# Designing a minibinder for a DUF600 protein

An exposed β-strand edge offers backbone hydrogen bonds, but water can satisfy those too. A binder must replace that water while fitting the mix of oily and polar side chains nearby. This is the problem posed by our target, a DUF600 domain-containing protein from Alteromonadales, where such a strand lies beside helices.

Target sequence, possibly one domain of the protein: MTTNSQIPQQLGQYLYQQINGDWSKAMLVIDCQHDEVITCQAFYEKEADETQHPIAVSDHIIDLFKTLFDSAIQNQPENWQRAIFNLTRQGNFSIAFDKENNDENQ

Starting minibinder, 70 residues: DGYIEATQNLYPDPDNPGLYRYRLEVYDYEDDLVVTFFSEGPKTMEDIYSEFYDLFLKGLKELKKLKKQQ

Here is the predicted structure of the unmutated complex.
Amino acid sequence: MTTNSQIPQQLGQYLYQQINGDWSKAMLVIDCQHDEVITCQAFYEKEADETQHPIAVSDHIIDLFKTLFDSAIQNQPENWQRAIFNLTRQGNFSIAFDKENNDENQ
Amino acid sequence: DGYIEATQNLYPDPDNPGLYRYRLEVYDYEDDLVVTFFSEGPKTMEDIYSEFYDLFLKGLKELKKLKKQQ
């Protein structure tokens, strides 16, 4: 059973559980348009090389992140199209919301 | 063009090993600090993550108030 207040914990726990070995930070990125998920991707970085390594993203995690994204829009109806959840190995985290898709800038 | 960001900063509680305190900072699209929330005492990691959501929503309401004053 998951309430909205438990979403950040579950996102962080998932990233922790999916990564083996040394890592410094992880991120989960969701892109939405017209209330639909376009992409949802996750990556981590190793302390040594900073190369991004993909993390598999389950349907459950996509649903959780979409729920968080939708809840934020309902509280402040901005035209956000992307959200980024960042996590460090130490447990610090952040979430950012962006109005523009960077790939669409010319 | 900008984004808003809520950053949860954790640090160990000096008097309670294994527990943490937090500082949650919410920034506006200009990267200016809107509001800061502090933990009221030592917390488990689980509690800190669970408290984030409601505090984040409060931060969004504060951002909305500031935009209305503009």
């Amino acid at each position: 059973m998951t309430t909205n207040s438990q979403i950040p914990q579950q996102l962080g726990q998932y990233l922790y559980q999916q990564i083996n070995g040394d890592w410094s930070k992880a991120m989960l990125v969701i892109d939405c348009q017209h209330d639909e998920v376009i992409t949802c991707q996750a990556f981590y970085e190793k302390e040594a090389d900073e190369t991004q390594h993909p993390i598999a993203v389950s349907d459950h995690i996509i649903d959780l992140f979409k729920t968080l994204f939708d809840s934020a829009i309902q509280n402040q109806p901005e035209n956000w199209q992307r959200a980024i959840f960042n996590l460090t190995r130490q447990g610090n985290f952040s979430i950012a919301f962006d109005k523009e898709n960077n790939d669409e800038n010319q | 063009d900008g984004y808003i960001e809520a950053t949860q900063n954790l640090y160990p509680d000096p008097d309670n090993p294994g527990l943490y305190r937090y500082r949650l900072e919410v920034y506006d699209y200009e990267d200016d600090l809107v509001v800061t929330f502090f933990s009221e005492g030592p917390k488990t990691m689980e509690d800190i993550y669970s408290e984030f959501y409601d505090l984040f929503l409060k931060g969004l309401k504060e951002l909305k108030k500031l935009k209305k004053q503009q």

All structures and outcomes here are computed rather than measured, with binding predicted from how a model scores the interface.

At the start, the binder's first strand pairs with the target backbone at Phe93, Ile95 and Phe97, while its helix rests against that strand and the neighboring helices. Each mutant edits the binder and is compared with the running best, initially the starting design.

## Mutant 1

Q: What follows from p.Asp1Ser at the N-terminus, p.Gln8Leu in the first strand and p.Leu57Ile in the helix?

A: The predicted effect is positive, and all three edits carry forward. Leu8 keeps the backbone bond to target Phe93 and may suit its ring better than polar glutamine. Ile57 still meets target Asn75, Ser1 grazes target Asp98 and Lys99, and binder Gly2 replaces Tyr29 in hydrogen bonding to target Trp80. No edit can be credited alone.

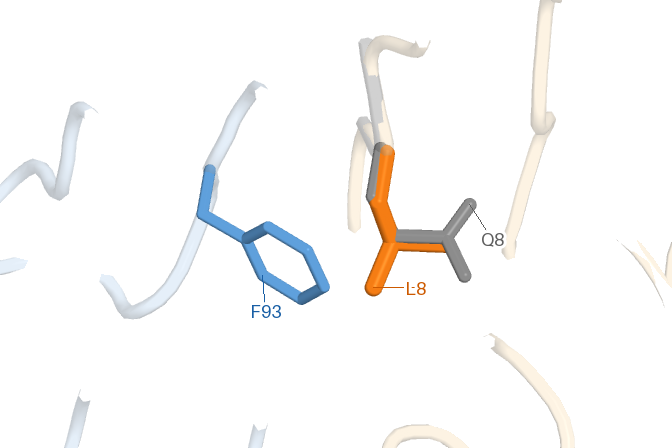
The p.Gln8Leu edit, with the old side chain gray, the new one orange and target Phe93 blue. Throughout, dashed lines are the polar contacts of just the one model drawn; the text counts only contacts that most of the models share.

## Mutant 2

Q: Does reversing a helix charge with p.Glu46Lys matter?

A: The score is about level, and the running best stands. Glutamate rests against target Gln9, whereas lysine only brushes it. That neutral amide may have little preference between charges.

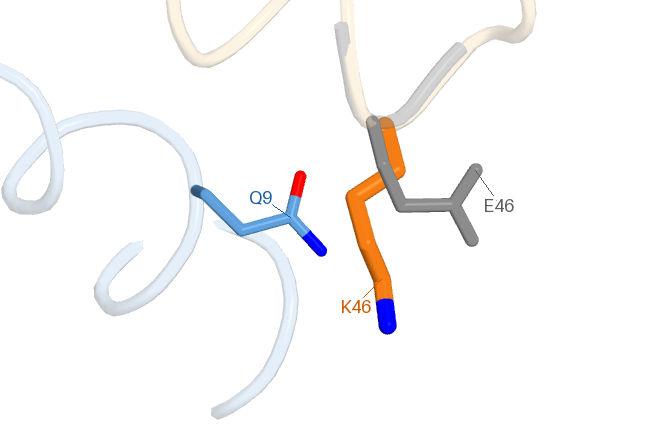
The p.Glu46Lys edit beside target Gln9.

## Mutant 3

Q: How does the helix take p.Asp54Pro?

A: This mutant is superior by the score and becomes the running best. Aspartate has no lasting target contact, and proline merely skims target Ser5. Proline usually strains helices, and the contacts do not explain this gain.

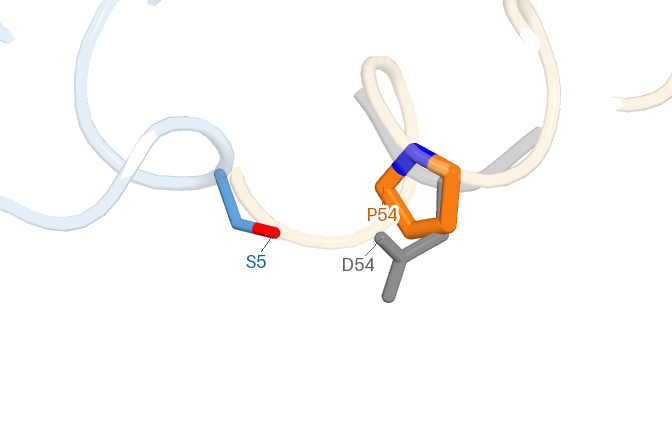
The p.Asp54Pro edit near target Ser5.

## Mutant 4

Q: What about terminal p.Ser1Lys, strand edit p.Asn9Val, and helix edits p.Tyr49Phe and p.Ile57Leu?

A: The mutant is expected to be a far weaker binder and is dropped. Tyr49 lies against target Pro8, Gln9 and Phe93 and hydrogen bonds to the backbone of target Gly91. Phenylalanine lacks the hydroxyl for that bond. The binder shifts, leaving Phe49 and Leu57 without stable contacts, though any of the edits could contribute.

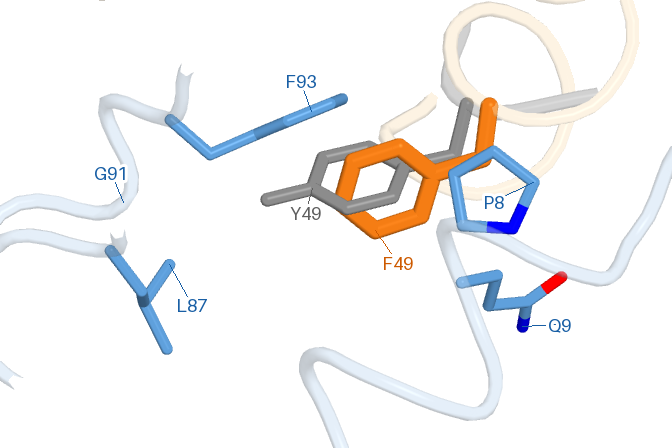
The p.Tyr49Phe edit among target Pro8, Gln9, Leu87, Gly91 and Phe93.

## Mutant 5

Q: How does strand edit p.Leu10Phe fare with helix edits p.Tyr49Ala and p.Lys67Arg?

A: The set is computed to be highly unfavorable and is discarded. Phe10 preserves leucine's contacts, but little Ala49 reaches only target Gln9. Arg67, though still positive, loses the salt bridge to target Glu78. Either loss could matter.

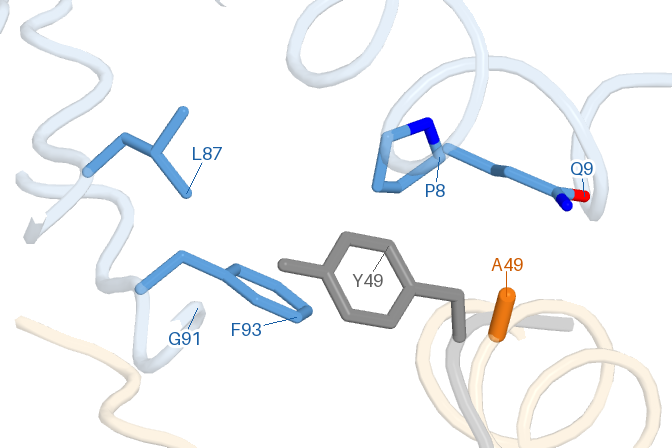
The p.Tyr49Ala edit with target Pro8, Gln9, Leu87, Gly91 and Phe93.

## Mutant 6

Q: What does p.Tyr49Leu do on its own?

A: Its predicted effect is strongly negative, so tyrosine stays. Leucine touches target Ser5 and Pro8 but gives up Gln9, Phe93 and the Gly91 bond as the binder shifts. Hydrophobicity alone seems insufficient here.

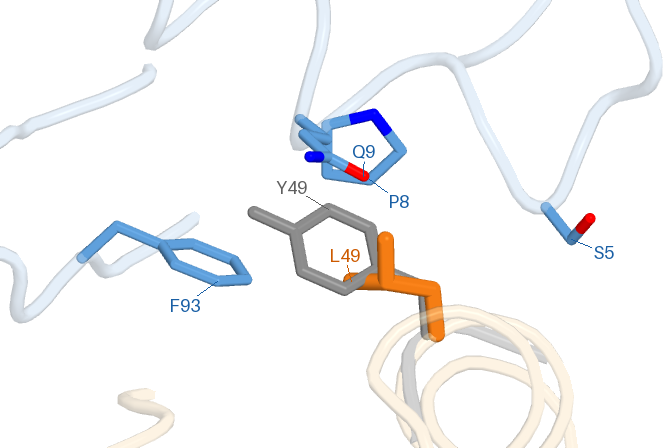
The p.Tyr49Leu edit near target Ser5, Pro8, Gln9 and Phe93, with the old binder overlaid on the new pose.

## Mutant 7

Q: What happens when strand edits p.Tyr11Phe and p.Val26Ile join helix edits p.Glu46Lys and p.Lys65Glu?

A: The result is expected to be a stronger binder, and all four are kept. Only position 46 touches the target, meeting Gln9 before and after, while binder Glu5 loses its hold on target Ser94. These contacts leave the improvement unexplained.

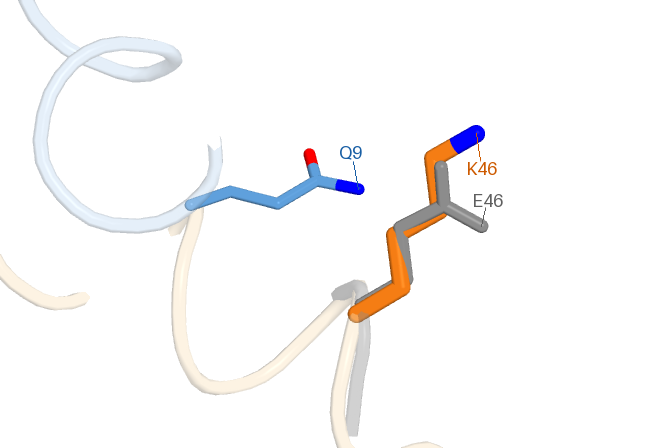
The p.Glu46Lys edit next to target Gln9.

## Mutant 8

Q: Does removing a helix side chain through p.Lys64Gly change anything?

A: The predicted effect is roughly neutral, and the edit is not adopted. Lysine only grazes target Asn75 and Pro77, so glycine, which loses those touches, probably forfeits little.

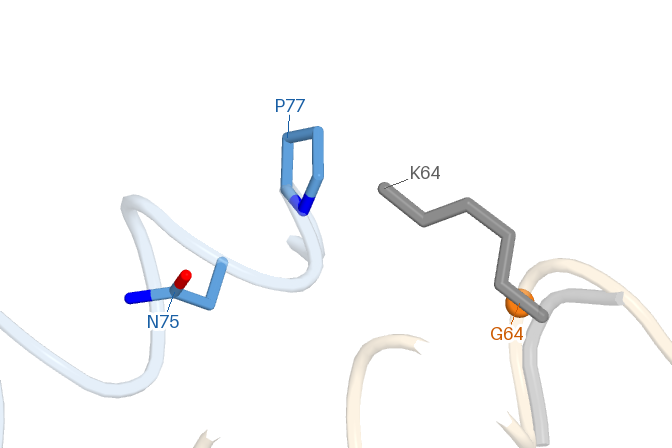
The p.Lys64Gly edit near target Asn75 and Pro77.

## Mutant 9

Q: Where do loop edit p.Gly2Tyr, strand edit p.Leu8Gln, and helix edits p.Tyr49His and p.Tyr53Gln lead?

A: To a mutant far inferior by the score, which is set aside. His49 retains only target Gln9. Gln53 still touches target Asn4 and bonds to Ser71, but loses the Asn4 hydrogen bond and the packing against Ser5 and Leu68. Gln8 keeps its contacts and Tyr2 gains target Ile84 and Ala96, so the shorter helix side chains are plausible causes.

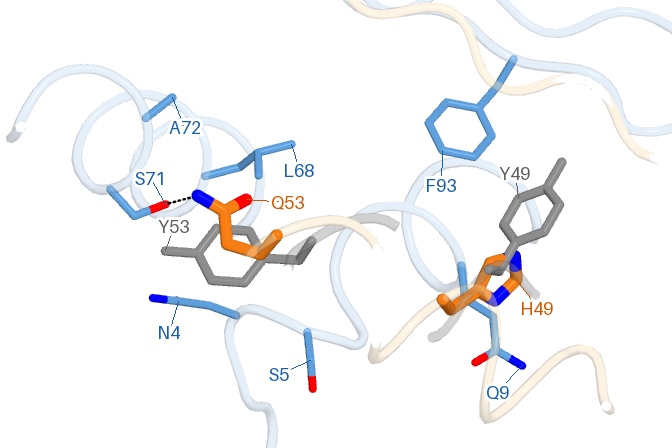
The p.Tyr53Gln and p.Tyr49His edits amid target Asn4, Ser5, Gln9, Leu68, Ser71 and Phe93.

## Mutant 10

Q: What of p.Asn9Ser in the first strand, p.Phe38Asp in the third and p.Pro42Ile in a loop?

A: Together they are computed to be very unfavorable, and none is kept. Position 9 still brushes target Asn92, and the others have no persistent target contact. The interface offers no explanation, though replacing an aromatic ring with a charge might disturb the binder's own fold.

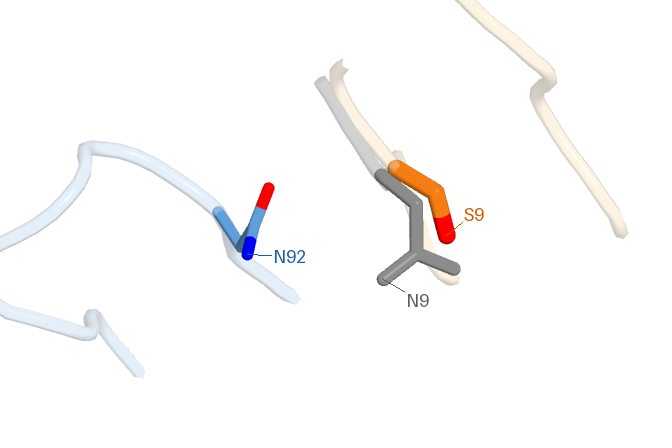
The p.Asn9Ser edit beside target Asn92.

## Mutant 11

Q: Does lengthening a helix side chain with p.Asp47Glu make a difference?

A: Hardly any by the score, so aspartate remains. The charge is conserved, and neither residue engages the target.

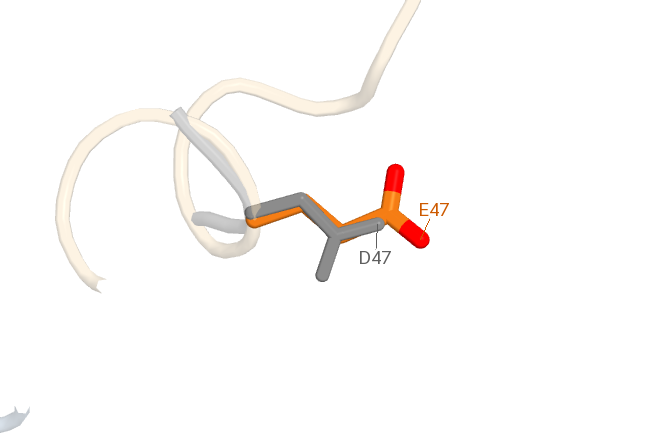
The p.Asp47Glu edit, with no target residue close enough to draw.

## Mutant 12

Q: How does p.Phe56Val, also in the helix, compare?

A: It is expected to give a weaker binder and is not retained. Phenylalanine spans target Ala72 and Phe97, whereas valine scarcely reaches Phe97. Despite new polar contacts elsewhere, binder Tyr49 and Tyr53 lose their bonds to target Gly91 and Asn4, suggesting that the large ring helps seat the helix.

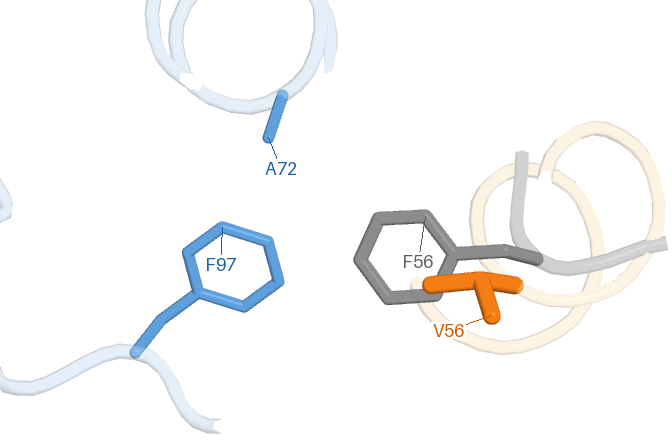
The p.Phe56Val edit with target Ala72 and Phe97.

## Mutant 13

Q: What does a ring in the first strand, through p.Leu8Tyr, bring?

A: A large negative predicted effect, so leucine stays. Both residues lie against target Phe93 and bond to its backbone, so the contacts do not account for the drop. Tyrosine may simply be too bulky here.

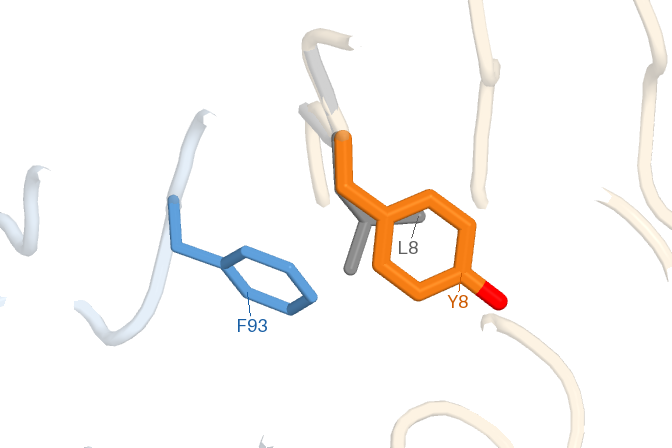
The p.Leu8Tyr edit beside target Phe93.

## Mutant 14

Q: How does strand edit p.Tyr3Phe combine with helix edits p.Ser50Leu and p.Phe56Pro?

A: The combination is far inferior by the score and is dropped. The binder sits differently: Phe3 lacks the backbone bond to target Phe97, Leu50 makes no lasting contact, and Pro56 meets target Gln76 instead of Ala72 and Phe97. Losing the ring at position 56 may contribute, as may helix distortion.

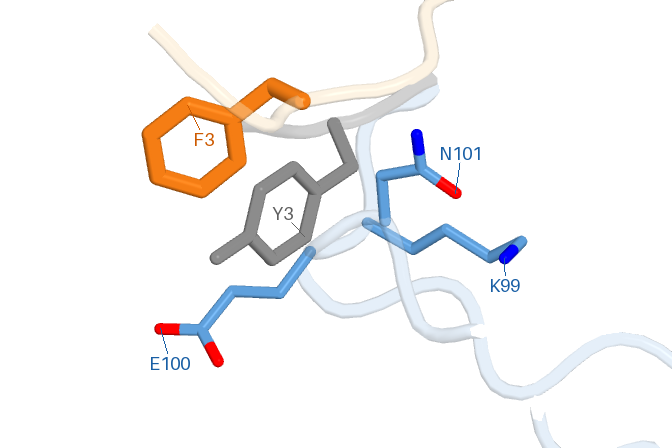
The p.Tyr3Phe edit near target Lys99, Glu100 and Asn101, with the old binder overlaid on the new pose.

## Mutant 15

Q: What results from strand edits p.Ile4Phe and p.Asn9Ser plus helix edit p.Tyr53Ile?

A: A much weaker binder is expected, and the running best holds. Positions 4 and 9 keep their contacts. Ile53 lies against target Ser5, Pro8 and Leu68, but its side chain cannot hydrogen bond to Asn4 or Ser71. The missing hydroxyl is a reasonable suspect, although it is not tested alone.

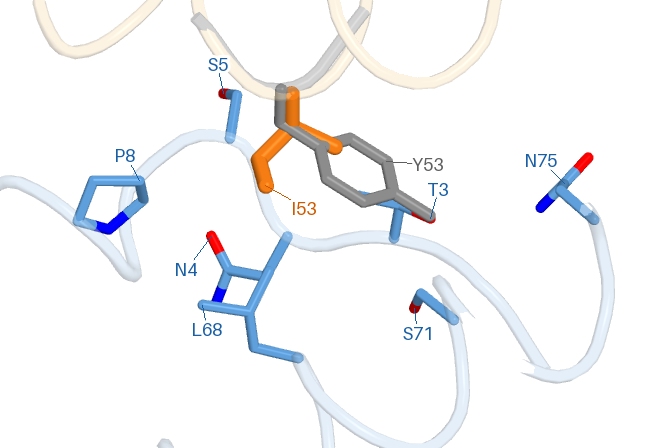
The p.Tyr53Ile edit among target Asn4, Ser5, Pro8, Leu68 and Ser71.

## Mutant 16

Q: Suppose the strand gains rings through p.Leu8Phe and p.Asn9Phe, while the helix sheds them through p.Phe52Leu and p.Phe56Val?

A: The exchange is computed to be strongly unfavorable and is discarded. The strand rings find no new partners. Leu52 keeps target Phe93 but loses Pro8 and Ile95, and Val56 loses touch with the target. The smaller side chains probably leave this oily surface poorly covered, though Phe8 may also cost something.

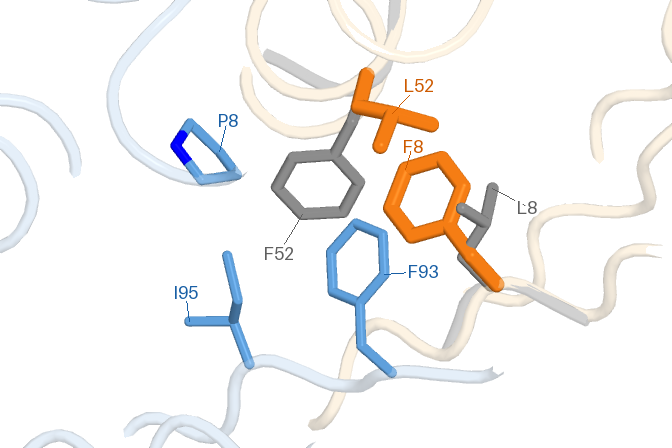
The p.Phe52Leu and p.Leu8Phe edits with target Pro8, Phe93 and Ile95.

## Mutant 17

Q: What comes of strand edits p.Tyr3His and p.Leu8Ala with helix edits p.Tyr49Phe and p.Leu60Phe?

A: The mutant is inferior by the score and is not kept. His3 trades a backbone bond with target Phe97 for a hydrogen bond to Asp98, and Ala8 retains target Phe93. Phe49 stays seated and adds target Leu87 but lacks the Gly91 bond, while Phe60 adds target Ala72 and Phe97. Extra nonpolar contact apparently does not offset the losses.

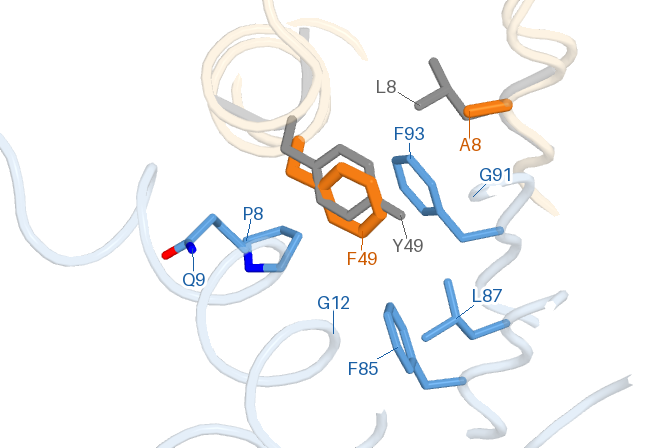
The p.Tyr49Phe and p.Leu8Ala edits among target Pro8, Gln9, Leu87, Gly91 and Phe93.

## Mutant 18

Q: How do strand edits p.Asn9Ser and p.Arg21Glu fare with loop edit p.Asp31Asn?

A: Predicted binding is about unchanged, and the running best stays. Ser9 skims target Asn92 as asparagine does, and the other positions remain off the interface. This tolerance of Ser9 suggests that its companion edits drive the losses in mutants 10 and 15.

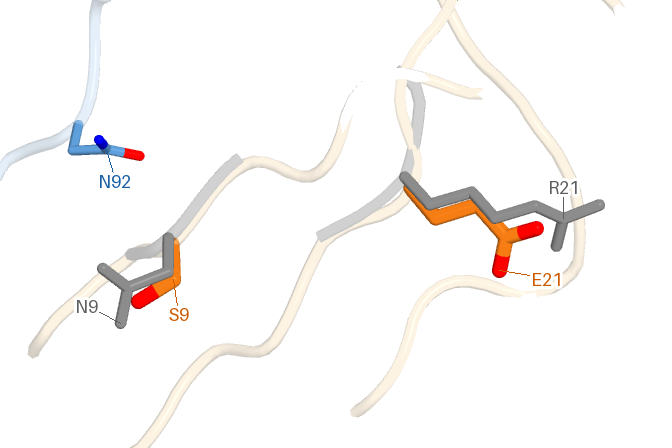
The p.Asn9Ser and p.Arg21Glu edits, shown with target Asn92.

## Mutant 19

Q: What does a small polar residue in the helix, through p.Ile48Ser, do?

A: The edit is computed to be favorable and is kept. Neither residue contacts the target steadily, but neighboring Tyr49 now also rests against target Gly91, and binder Glu5 regains target Ser94. The benefit may come indirectly, through a subtle change in seating.

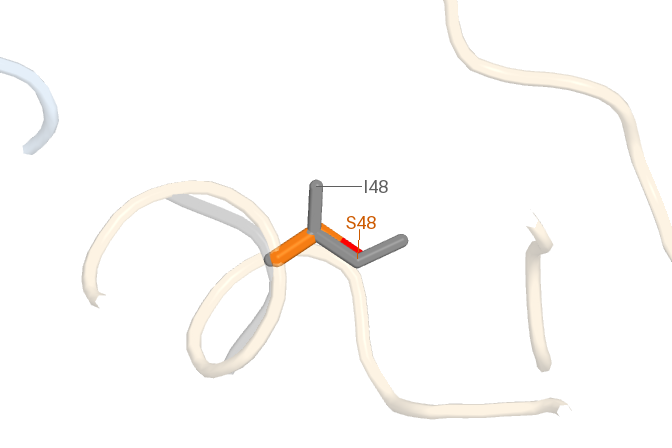
The p.Ile48Ser edit, with no target residue near enough to show.

## What this target wants

Mutant 19 is the overall best, far superior to the start by the score, with a confidently predicted interface. It carries p.Asp1Ser, p.Gln8Leu, p.Tyr11Phe, p.Val26Ile, p.Glu46Lys, p.Ile48Ser, p.Asp54Pro, p.Leu57Ile and p.Lys65Glu.

Final sequence: SGYIEATLNLFPDPDNPGLYRYRLEIYDYEDDLVVTFFSEGPKTMKDSYSEFYPLFIKGLKELKELKKQQ

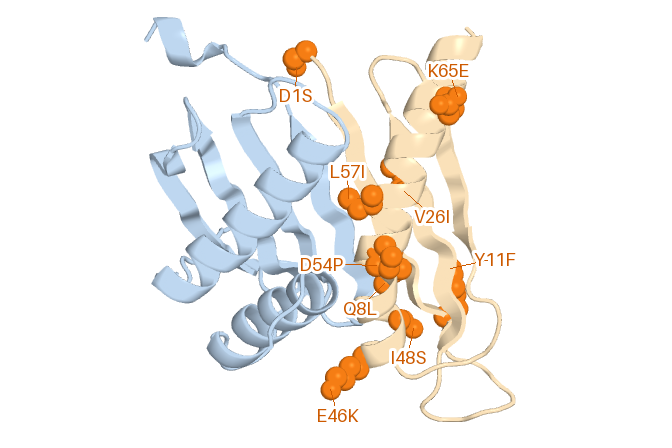
The final complex, with the target pale blue, the binder pale orange and side chains that differ from the start as orange spheres.

The predictions favor a binder strand whose Ile4, Ala6 and Leu8 pair with the backbone of target Phe97, Ile95 and Phe93. At binder position 8, they strongly prefer leucine to tyrosine.

Along the binder helix, they favor an aromatic face. Tyr49 and Tyr53 combine packing with hydrogen bonds to target Gly91 and Asn4, respectively, while Phe52 and Phe56 cover target Pro8, Ala72, Phe93, Ile95 and Phe97. Single edits support Tyr49 and Phe56, whereas the case for Phe52, Tyr53 and the salt bridge from Lys67 to target Glu78 rests on combined edits.

The predictions argue against shrinking these aromatics or removing their hydroxyls. They leave more freedom at the rim and away from the interface, where several gains arise without a clear explanation in the contacts.